Side-chain swaps in a nanobody directed at a MarR family regulator

The target is a MarR family winged helix-turn-helix transcriptional regulator from Desulfogranum marinum, possibly one domain of it. The site centres on a helix rich in acidic residues and extends to a neighbouring helix end and loop.

Target sequence: MRYDPFNSYTFFLVVAAKRVRERLHHKFLQAGYDISPEKYGMLVLLSRQEGMSQQSIADKFEISKVAAFKLITNLEKRGFVIRKPDQKDGRSKLVYLTEQGQDIYEKLIVLAQDNLNECGQGIDHEELKILKTTLRKIIDNSQK

Starting binder, a 112-residue nanobody: EVQLVESGGGLVQAGGSLRLSCVASGITLSGKRLAWYRQPPGNERDWVATIGLRIILYADSVKGRFTVSRDNAKNTLYLQMNSLEPEDTATYYCWDRKHGIWGQGTLVTVSS

Structure prediction before any mutation:
Amino acid sequence: MRYDPFNSYTFFLVVAAKRVRERLHHKFLQAGYDISPEKYGMLVLLSRQEGMSQQSIADKFEISKVAAFKLITNLEKRGFVIRKPDQKDGRSKLVYLTEQGQDIYEKLIVLAQDNLNECGQGIDHEELKILKTTLRKIIDNSQK
Amino acid sequence: EVQLVESGGGLVQAGGSLRLSCVASGITLSGKRLAWYRQPPGNERDWVATIGLRIILYADSVKGRFTVSRDNAKNTLYLQMNSLEPEDTATYYCWDRKHGIWGQGTLVTVSS
């Protein structure tokens, strides 16, 4: 029996992730928000932290420092984040969510929850639990 | 001037419940975005829950066990913690993002 790349679990992971991401972005745009899913993810992270270094953000998203800088700069220009000196180390800066950033995040997460529910429609809750567990195992196996 | 004071921590057996309070002075909590965080011994501060303007959000580790509520008449934020586990042992803080203000914290110890 031949290995079929288009019937592998890795292929389905890539396609599912791409389609769920594209659907989320479209849902944001339809609601009048020009925010990419990557930028939305950054707002989510910052909503849970009192401040993060640019390096910590890059590490968390597994992206380059340059890519993180570009995303942060874009959000800062829109008034959604701000950089402040670290009070413990005035040479470094921490990225914070502004009030405007928190406000738009709260609107976007509702749309993200809707997208989650719609993409998961017809899937049993126990299947989704197994899926999450399985994905965590795959993530763990793929890290070094 | 502006203060957040947590209370209600203590020692509790696994499976037990506690209700934490965060009383504000110098600001009105009505219409504010607030959050609960916790710091396990020797670890970083972890996000627990957020009360936003229209939505309440919980960390996955506490979802279904913890409930946040607000009593505007008492200017108090609550964290109801049920089905406590030893992993919930931490100092719990309330936080006001707008003013950058933390409370002093209240220690919760969950014994097996």
């Amino acid at each position: 029996m031949r290995y079929d790349p288009f019937n592998s679990y890795t292929f389905f992971l890539v396609v599912a992730a791409k389609r769920v991401r594209e659907r989320l972005h479209h849902k944001f745009l339809q609601a009048g928000y020009d925010i990419s899913p990557e930028k939305y993810g950054m707002l989510v992270l910052l909503s849970r932290q009192e401040g993060m270094s640019q390096q910590s953000i890059a590490d968390k998203f597994e992206i380059s420092k340059v890519a993180a800088f570009k995303l942060i700069t874009n959000l800062e220009k829109r008034g959604f984040v701000i950089r402040k000196p670290d009070q413990k180390d005035g040479r470094s800066k921490l990225v914070y969510l502004t009030e405007q950033g928190q406000d738009i995040y709260e609107k976007l997460i509702v749309l993200a929850q809707d997208n989650l529910n719609e993409c998961g429609q017809g899937i049993d809750h126990e299947e989704l639990k197994i899926l999450k567990t399985t994905l965590r195992k795959i993530i763990d196996n793929s890290q070094k | 001037e502006v203060q957040l004071v947590e209370s209600g921590g203590g020692l509790v057996q696994a499976g037990g419940s506690l209700r934490l309070s965060c009383v504000a002075s110098g600001i009105t909590l009505s219409g504010k975005r607030l959050a609960w965080y916790r710091q396990p011994p020797g670890n970083e501060r972890d996000w627990v829950a957020t009360i936003g303007l229209r939505i309440i959000l919980y960390a996955d580790s506490v979802k279904g066990r913890f409930t946040v509520s607000r009593d505007n008449a008492k200017n108090t934020l609550y964290l109801q913690m049920n089905s406590l586990e030893p992993e919930d042992t931490a100092t719990y803080y309330c936080w006001d993002r707008k003013h950058g203000i933390w409370g002093q914290g209240t220690l919760v110890t969950v014994s097996s």

Numbering is sequential along each chain and follows no antibody scheme. All structures and effects on binding are computed predictions, not measurements. Each mutant is made from the incumbent, the best design so far, and compared with it. Initially, the binder's CDR1 and CDR2 face the target's acidic helix, while its framework and CDR3 meet target Arg48 and Glu50.

1. The swap p.Ile55Gly removes a CDR2 side chain that grazes target Ile109, Val110 and Gln113. It is predicted to reduce affinity. No reliable pose emerges; glycine may loosen the loop as well as giving up a little hydrophobic contact.

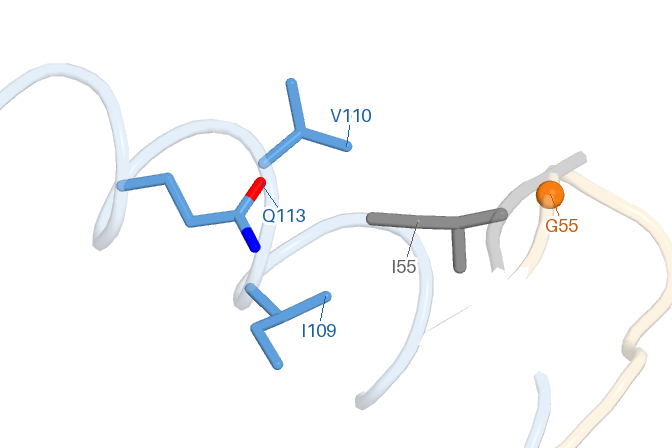
Swap p.Ile55Gly near target Ile109, Val110 and Gln113, with the old side chain gray, the new one orange and target residues blue. Dashes in these pictures mark polar contacts in a single prediction; the text goes by what most predictions agree on, which may be fewer bonds.

2. In p.Leu53Lys, the CDR2 residue replaced hydrogen-bonds through its backbone to target Glu106. Predicted binding is roughly a tie, and the incumbent stays. Lysine keeps that bond and adds a salt bridge to target Asp103, perhaps offset by the cost of desolvating the charges.

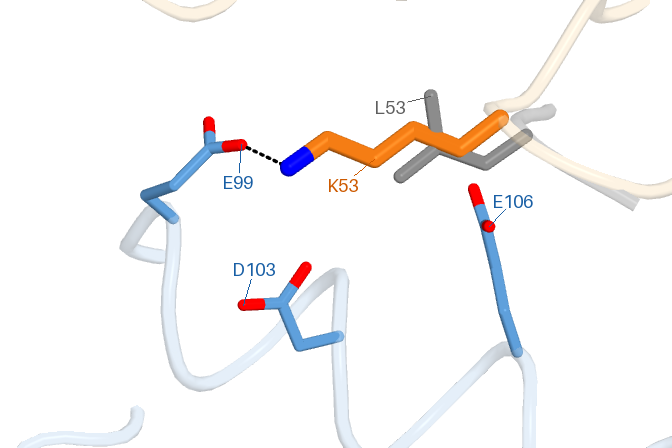
Swap p.Leu53Lys with target Glu99, Asp103 and Glu106.

3. With p.Leu53Phe, the same leucine, backbone-bonded to target Glu106, becomes aromatic. The modelled association is weaker than the incumbent's. The binder cannot be placed with confidence, possibly because a rigid ring fits poorly against the acidic helix.

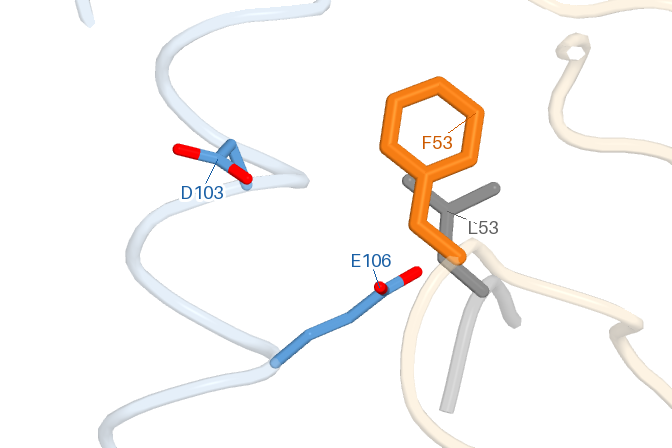
Swap p.Leu53Phe with target Asp103 and Glu106.

4. The swap p.Gly52Asp alters a CDR2 glycine that just brushes target Glu106. This mutant is predicted to engage the target less strongly. Its pose is uncertain; aspartate probably brings both bulk and like charge too near the glutamate.

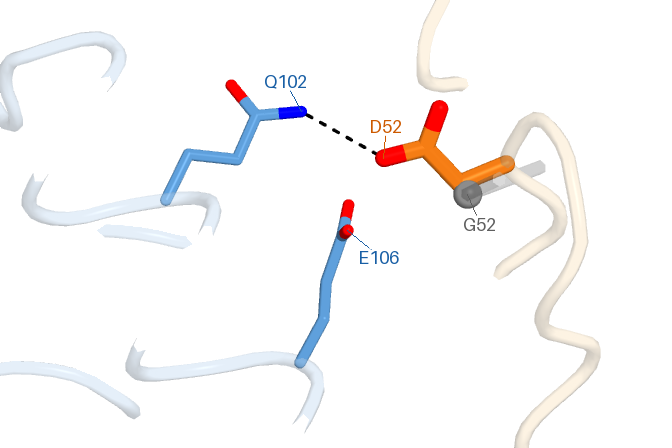
Swap p.Gly52Asp with target Gln102 and Glu106.

5. In p.Leu57Trp, tryptophan replaces a CDR2 leucine resting on target Tyr105 and Ile109. The computed verdict for binding is impairment. No dependable pose results, suggesting that this hydrophobic patch lacks room for an indole.

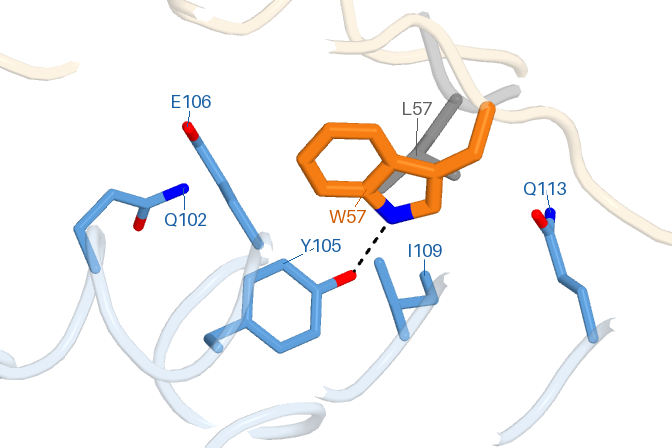
Swap p.Leu57Trp with target Gln102, Tyr105, Glu106, Ile109 and Gln113.

6. The swap p.Arg33Asn removes a CDR1 arginine that forms salt bridges with target Glu99, Asp103 and Glu106 and lies against Gln102. It is expected to raise binding, and the mutant becomes the incumbent. Asparagine only skims target Glu99 and Gln102, but binder Leu53 now packs against target Gln102 and Asp103, and binder Ile55 gains a backbone hydrogen bond to target Glu106. Binder Arg97 loses contacts with target Leu46 and Ser47. The shorter side chain may let CDR2 settle onto the helix.

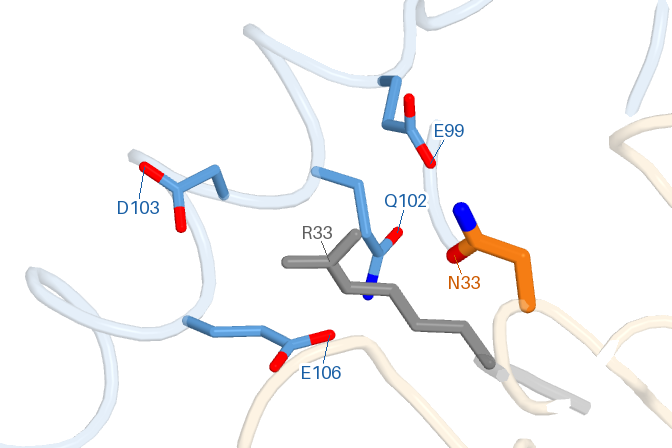
Swap p.Arg33Asn with target Glu99, Gln102, Asp103 and Glu106.

7. This mutant combines p.Gly52Pro and p.Ile55Val. The glycine lightly touches target Gln102 and Glu106, while the isoleucine packs against Glu106 and bonds to it through the backbone. Together the swaps are predicted to reduce affinity sharply. No credible pose remains. Proline could distort the loop and valine could weaken packing, but their effects cannot be separated.

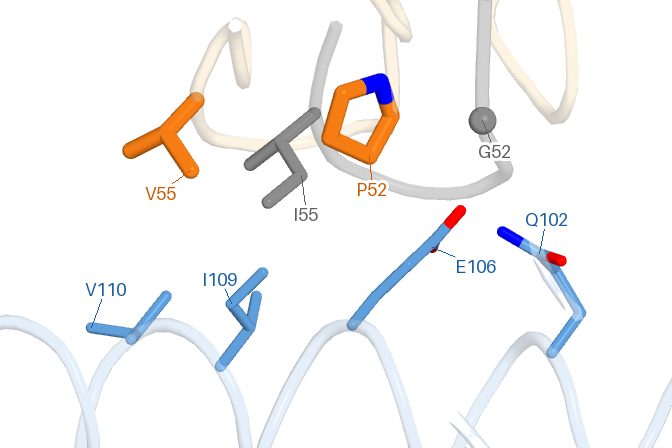
Swaps p.Gly52Pro and p.Ile55Val with target Gln102, Glu106, Ile109 and Val110.

8. In p.Arg54Leu, the outgoing CDR2 arginine forms a salt bridge with target Asp103, bonds through its backbone to Glu106, and lies against Glu106 and the like-charged Lys107. Predicted binding favors the incumbent by a wide margin. The mutant has no settled pose; a wholly nonpolar side chain probably suits these charged surroundings poorly.

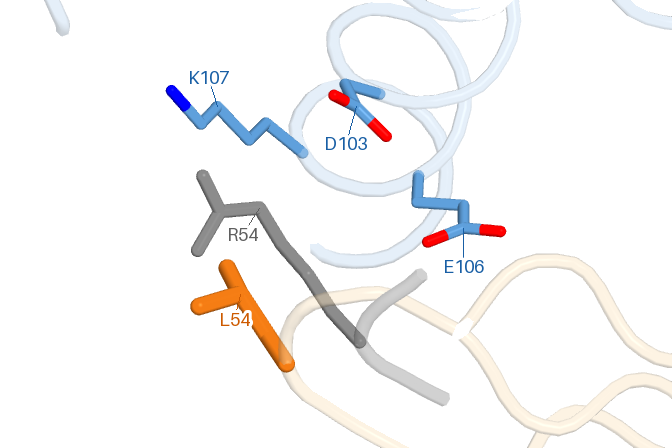
Swap p.Arg54Leu with target Asp103, Glu106 and Lys107.

9. The swap p.Leu53Lys recurs in the Asn33 background, where leucine packs against target Glu99, Gln102 and Asp103 and keeps its backbone bond to Glu106. The modelled association is much weaker than the incumbent's. No trustworthy pose is found. Losing leucine's new packing may matter, although the contacts do not establish why.

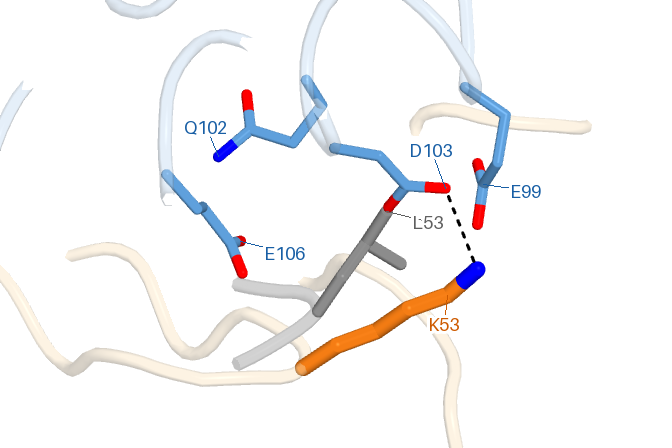
Swap p.Leu53Lys with target Glu99, Gln102, Asp103 and Glu106.

10. With p.Leu57Lys, a charge replaces the leucine lying on target Tyr105 and Ile109. This mutant is predicted to engage the target far less strongly. Its placement is unreliable. Taken with the tryptophan result, this suggests the patch needs a nonpolar partner of moderate size.

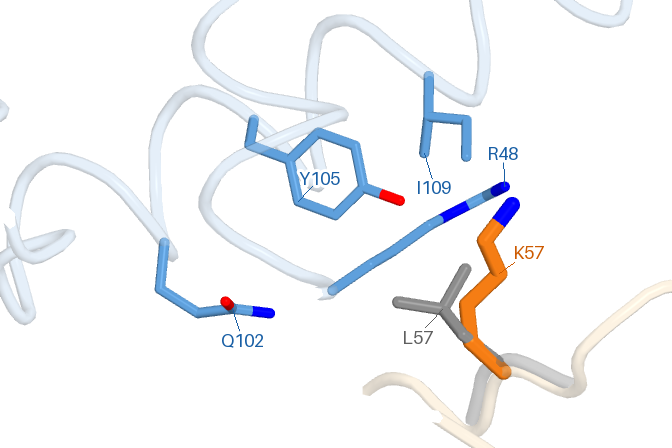
Swap p.Leu57Lys, laid onto the earlier design's pose, with target Arg48, Gln102, Tyr105 and Ile109.

11. The swap p.Gly100Phe adds a ring at a CDR3 position with no consistent target contact. The computed verdict for binding is improvement, and the swap is carried forward. Phenylalanine packs against Ile82, Lys84 and Tyr96 on the target's strands. This added nonpolar contact apparently outweighs a lost hydrogen bond from binder Tyr37 to the backbone of target Arg48.

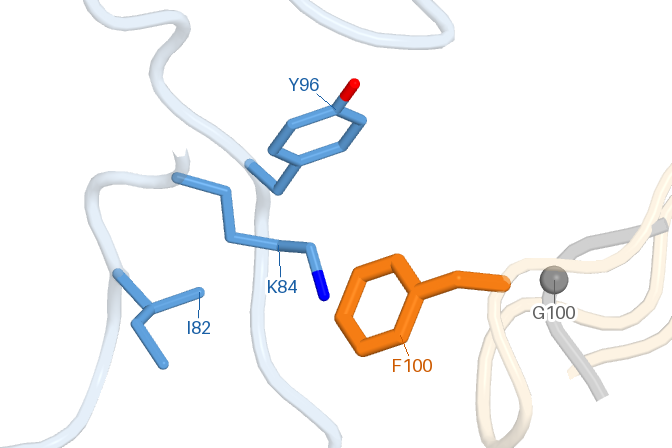
Swap p.Gly100Phe with target Ile82, Lys84 and Tyr96.

12. In p.Phe100Trp, the ring seated on target Ile82, Lys84 and Tyr96 is enlarged. The swap is expected to lower binding greatly. No convincing pose survives, so the indole may exceed the available space.

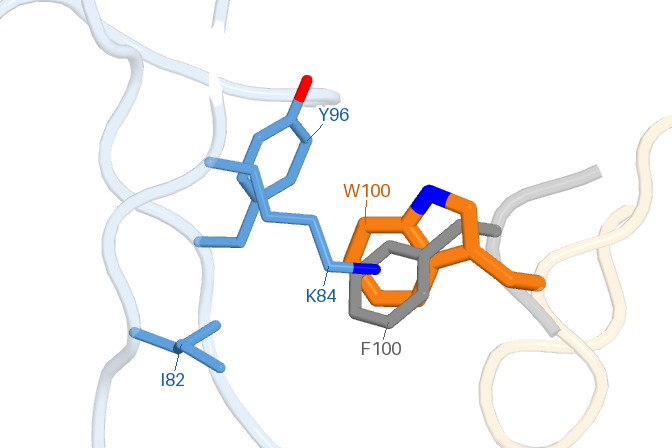
Swap p.Phe100Trp with target Ile82, Lys84 and Tyr96.

13. The swap p.Gly52Asp is now made with binder Asn33 and Phe100 present and the glycine grazing target Gln102 and Glu106. It is predicted to reduce affinity severely. The pose is again unresolved, consistent with crowding and repulsion beside the glutamate.

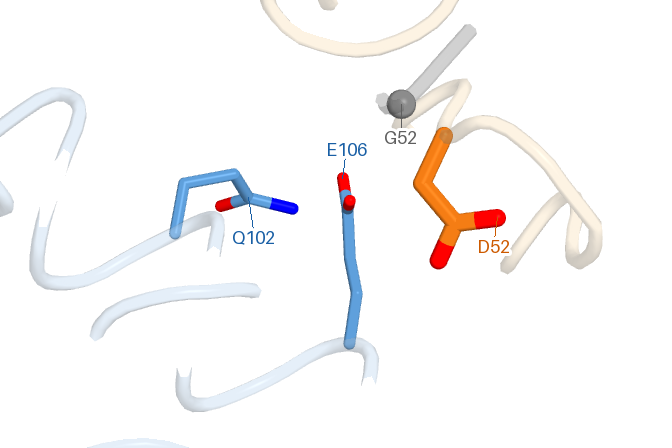
Swap p.Gly52Asp with target Gln102 and Glu106.

14. This mutant pairs p.Leu53Lys with p.Arg54Tyr. The leucine packs against target Asp103; the arginine forms a salt bridge with Asp103 but also lies against target Lys107; both backbones bond to target Glu106. Predicted binding strongly favors the mutant, which becomes the incumbent. Lysine takes over the salt bridge, tyrosine lies across target Asp103, Glu106 and Lys107, and both backbone bonds persist. Binder Asn33 and Arg97 gain hydrogen bonds to target Glu99 and the Leu97 backbone, respectively. The pair plausibly preserves charge pairing while relieving repulsion from Lys107.

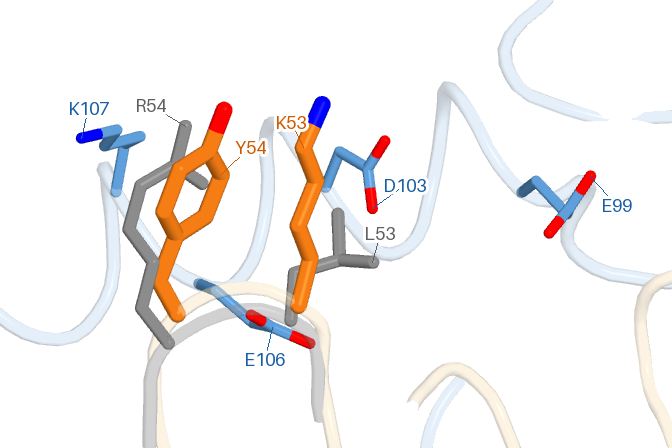
Swaps p.Leu53Lys and p.Arg54Tyr with target Glu99, Asp103, Glu106 and Lys107.

15. The reversion p.Tyr54Arg keeps binder Lys53 but removes the ring covering target Asp103, Glu106 and Lys107. The modelled association is weaker than the incumbent's. Arginine regains its salt bridge to Asp103 but again sits near Lys107, and binder Ile55 loses its backbone bond to Glu106. Tyrosine therefore contributes in this background, probably by packing without a competing charge.

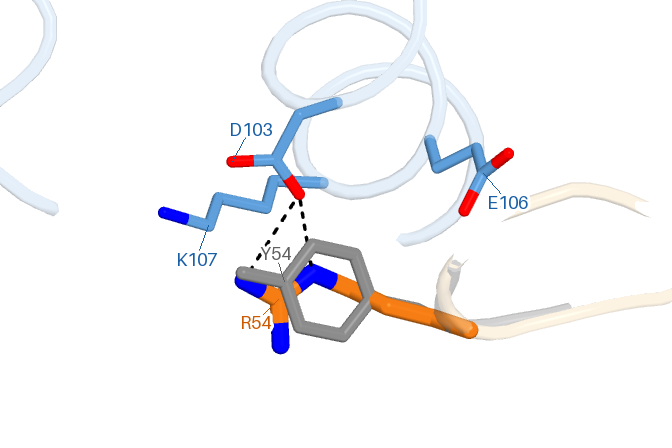
Swap p.Tyr54Arg with target Asp103, Glu106 and Lys107.

16. In p.Lys32Tyr, the CDR1 lysine replaced has no persistent contact with the target. The mutant is predicted to engage the target about as strongly as the incumbent, which is retained. Tyrosine only brushes target Glu99, suggesting a peripheral position.

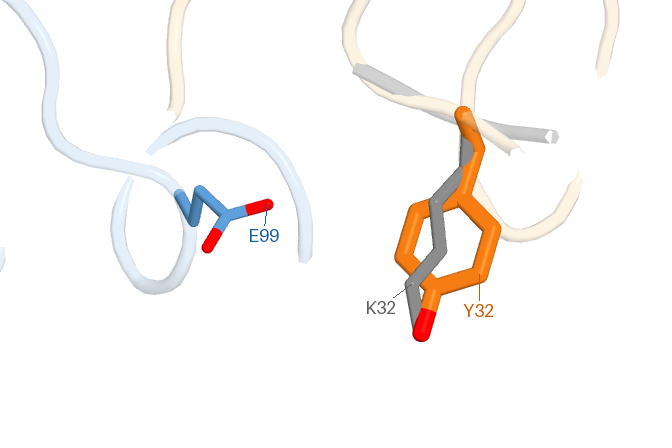
Swap p.Lys32Tyr with target Glu99.

17. The swap p.Phe100Leu exchanges the ring on target Ile82, Lys84 and Tyr96 for an aliphatic group. The computed verdict for binding is essentially no change, and phenylalanine stays. Leucine still packs against Lys84 and Tyr96, though not Ile82, and binder Tyr37 loses contact with target Glu50. A medium-sized hydrophobe seems sufficient here.

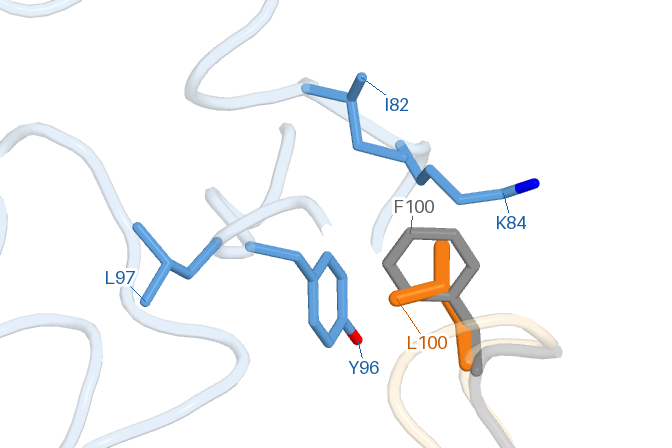
Swap p.Phe100Leu with target Ile82, Lys84, Tyr96 and Leu97.

18. With p.Tyr54Glu, an acid replaces the tyrosine lying on target Asp103, Glu106 and Lys107. The swap is expected to lower binding. Glutamate retains only the backbone bond to Glu106, and binder Ile55 loses its own, although binder Lys32 gains a salt bridge to Asp103. Lost packing and the nearby target acids are likely causes.

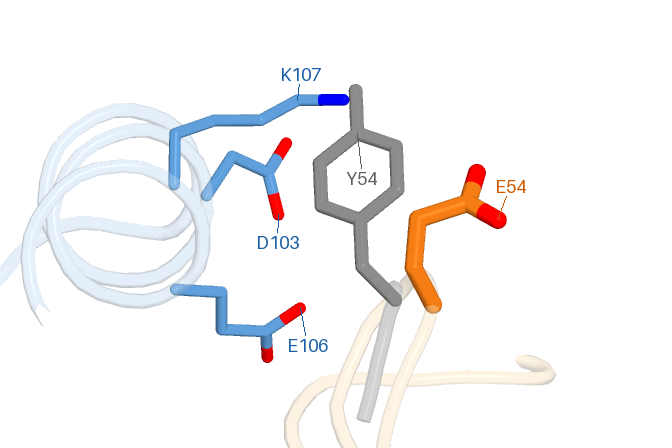
Swap p.Tyr54Glu with target Asp103, Glu106 and Lys107.

The best design overall is mutant 14, carrying p.Arg33Asn, p.Leu53Lys, p.Arg54Tyr and p.Gly100Phe. Its predicted binding is far better than the starting design's, and its interface is modelled with moderate confidence.

Final binder: EVQLVESGGGLVQAGGSLRLSCVASGITLSGKNLAWYRQPPGNERDWVATIGKYIILYADSVKGRFTVSRDNAKNTLYLQMNSLEPEDTATYYCWDRKHFIWGQGTLVTVSS

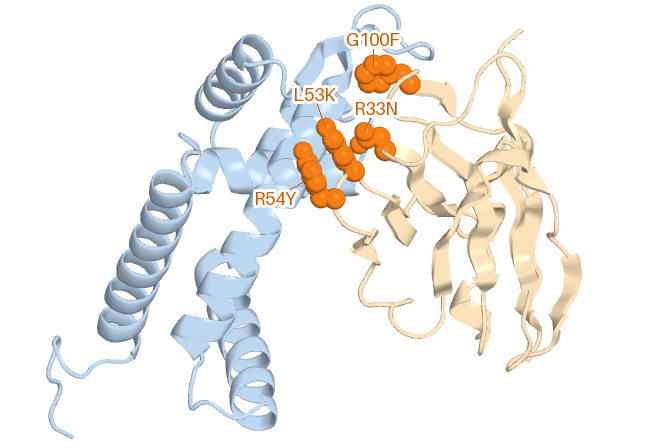
The whole final complex, with the target pale blue, the binder pale orange and side chains that differ from the start as orange spheres.

The predictions favor a binder whose CDR2 lies close against the target's acidic helix, with the backbone of positions 53 to 55 hydrogen-bonded to target Glu106. They favor glycine at binder position 52, isoleucine at 55, and a short polar residue at 33 facing target Glu99 and Gln102. Tyrosine is preferred at 54, alongside a lysine at 53 that pairs with target Asp103; that lysine gives no predicted gain on its own. Moderate hydrophobes suit the flanking patches: leucine at 57 against target Tyr105, and phenylalanine or leucine at 100 against target Lys84 and Tyr96. Binder Tyr37, Trp47, Trp95, Arg97 and Trp102 supply further contacts around target Arg48 and Glu50, but remain untested.

The predictions argue against tryptophan at 57 or 100, lysine at 57, phenylalanine at 53, glycine at 55, leucine at 54, and acids at 52 or 54. Although the helix is acidic, close packing appears to count for more than additional salt bridges.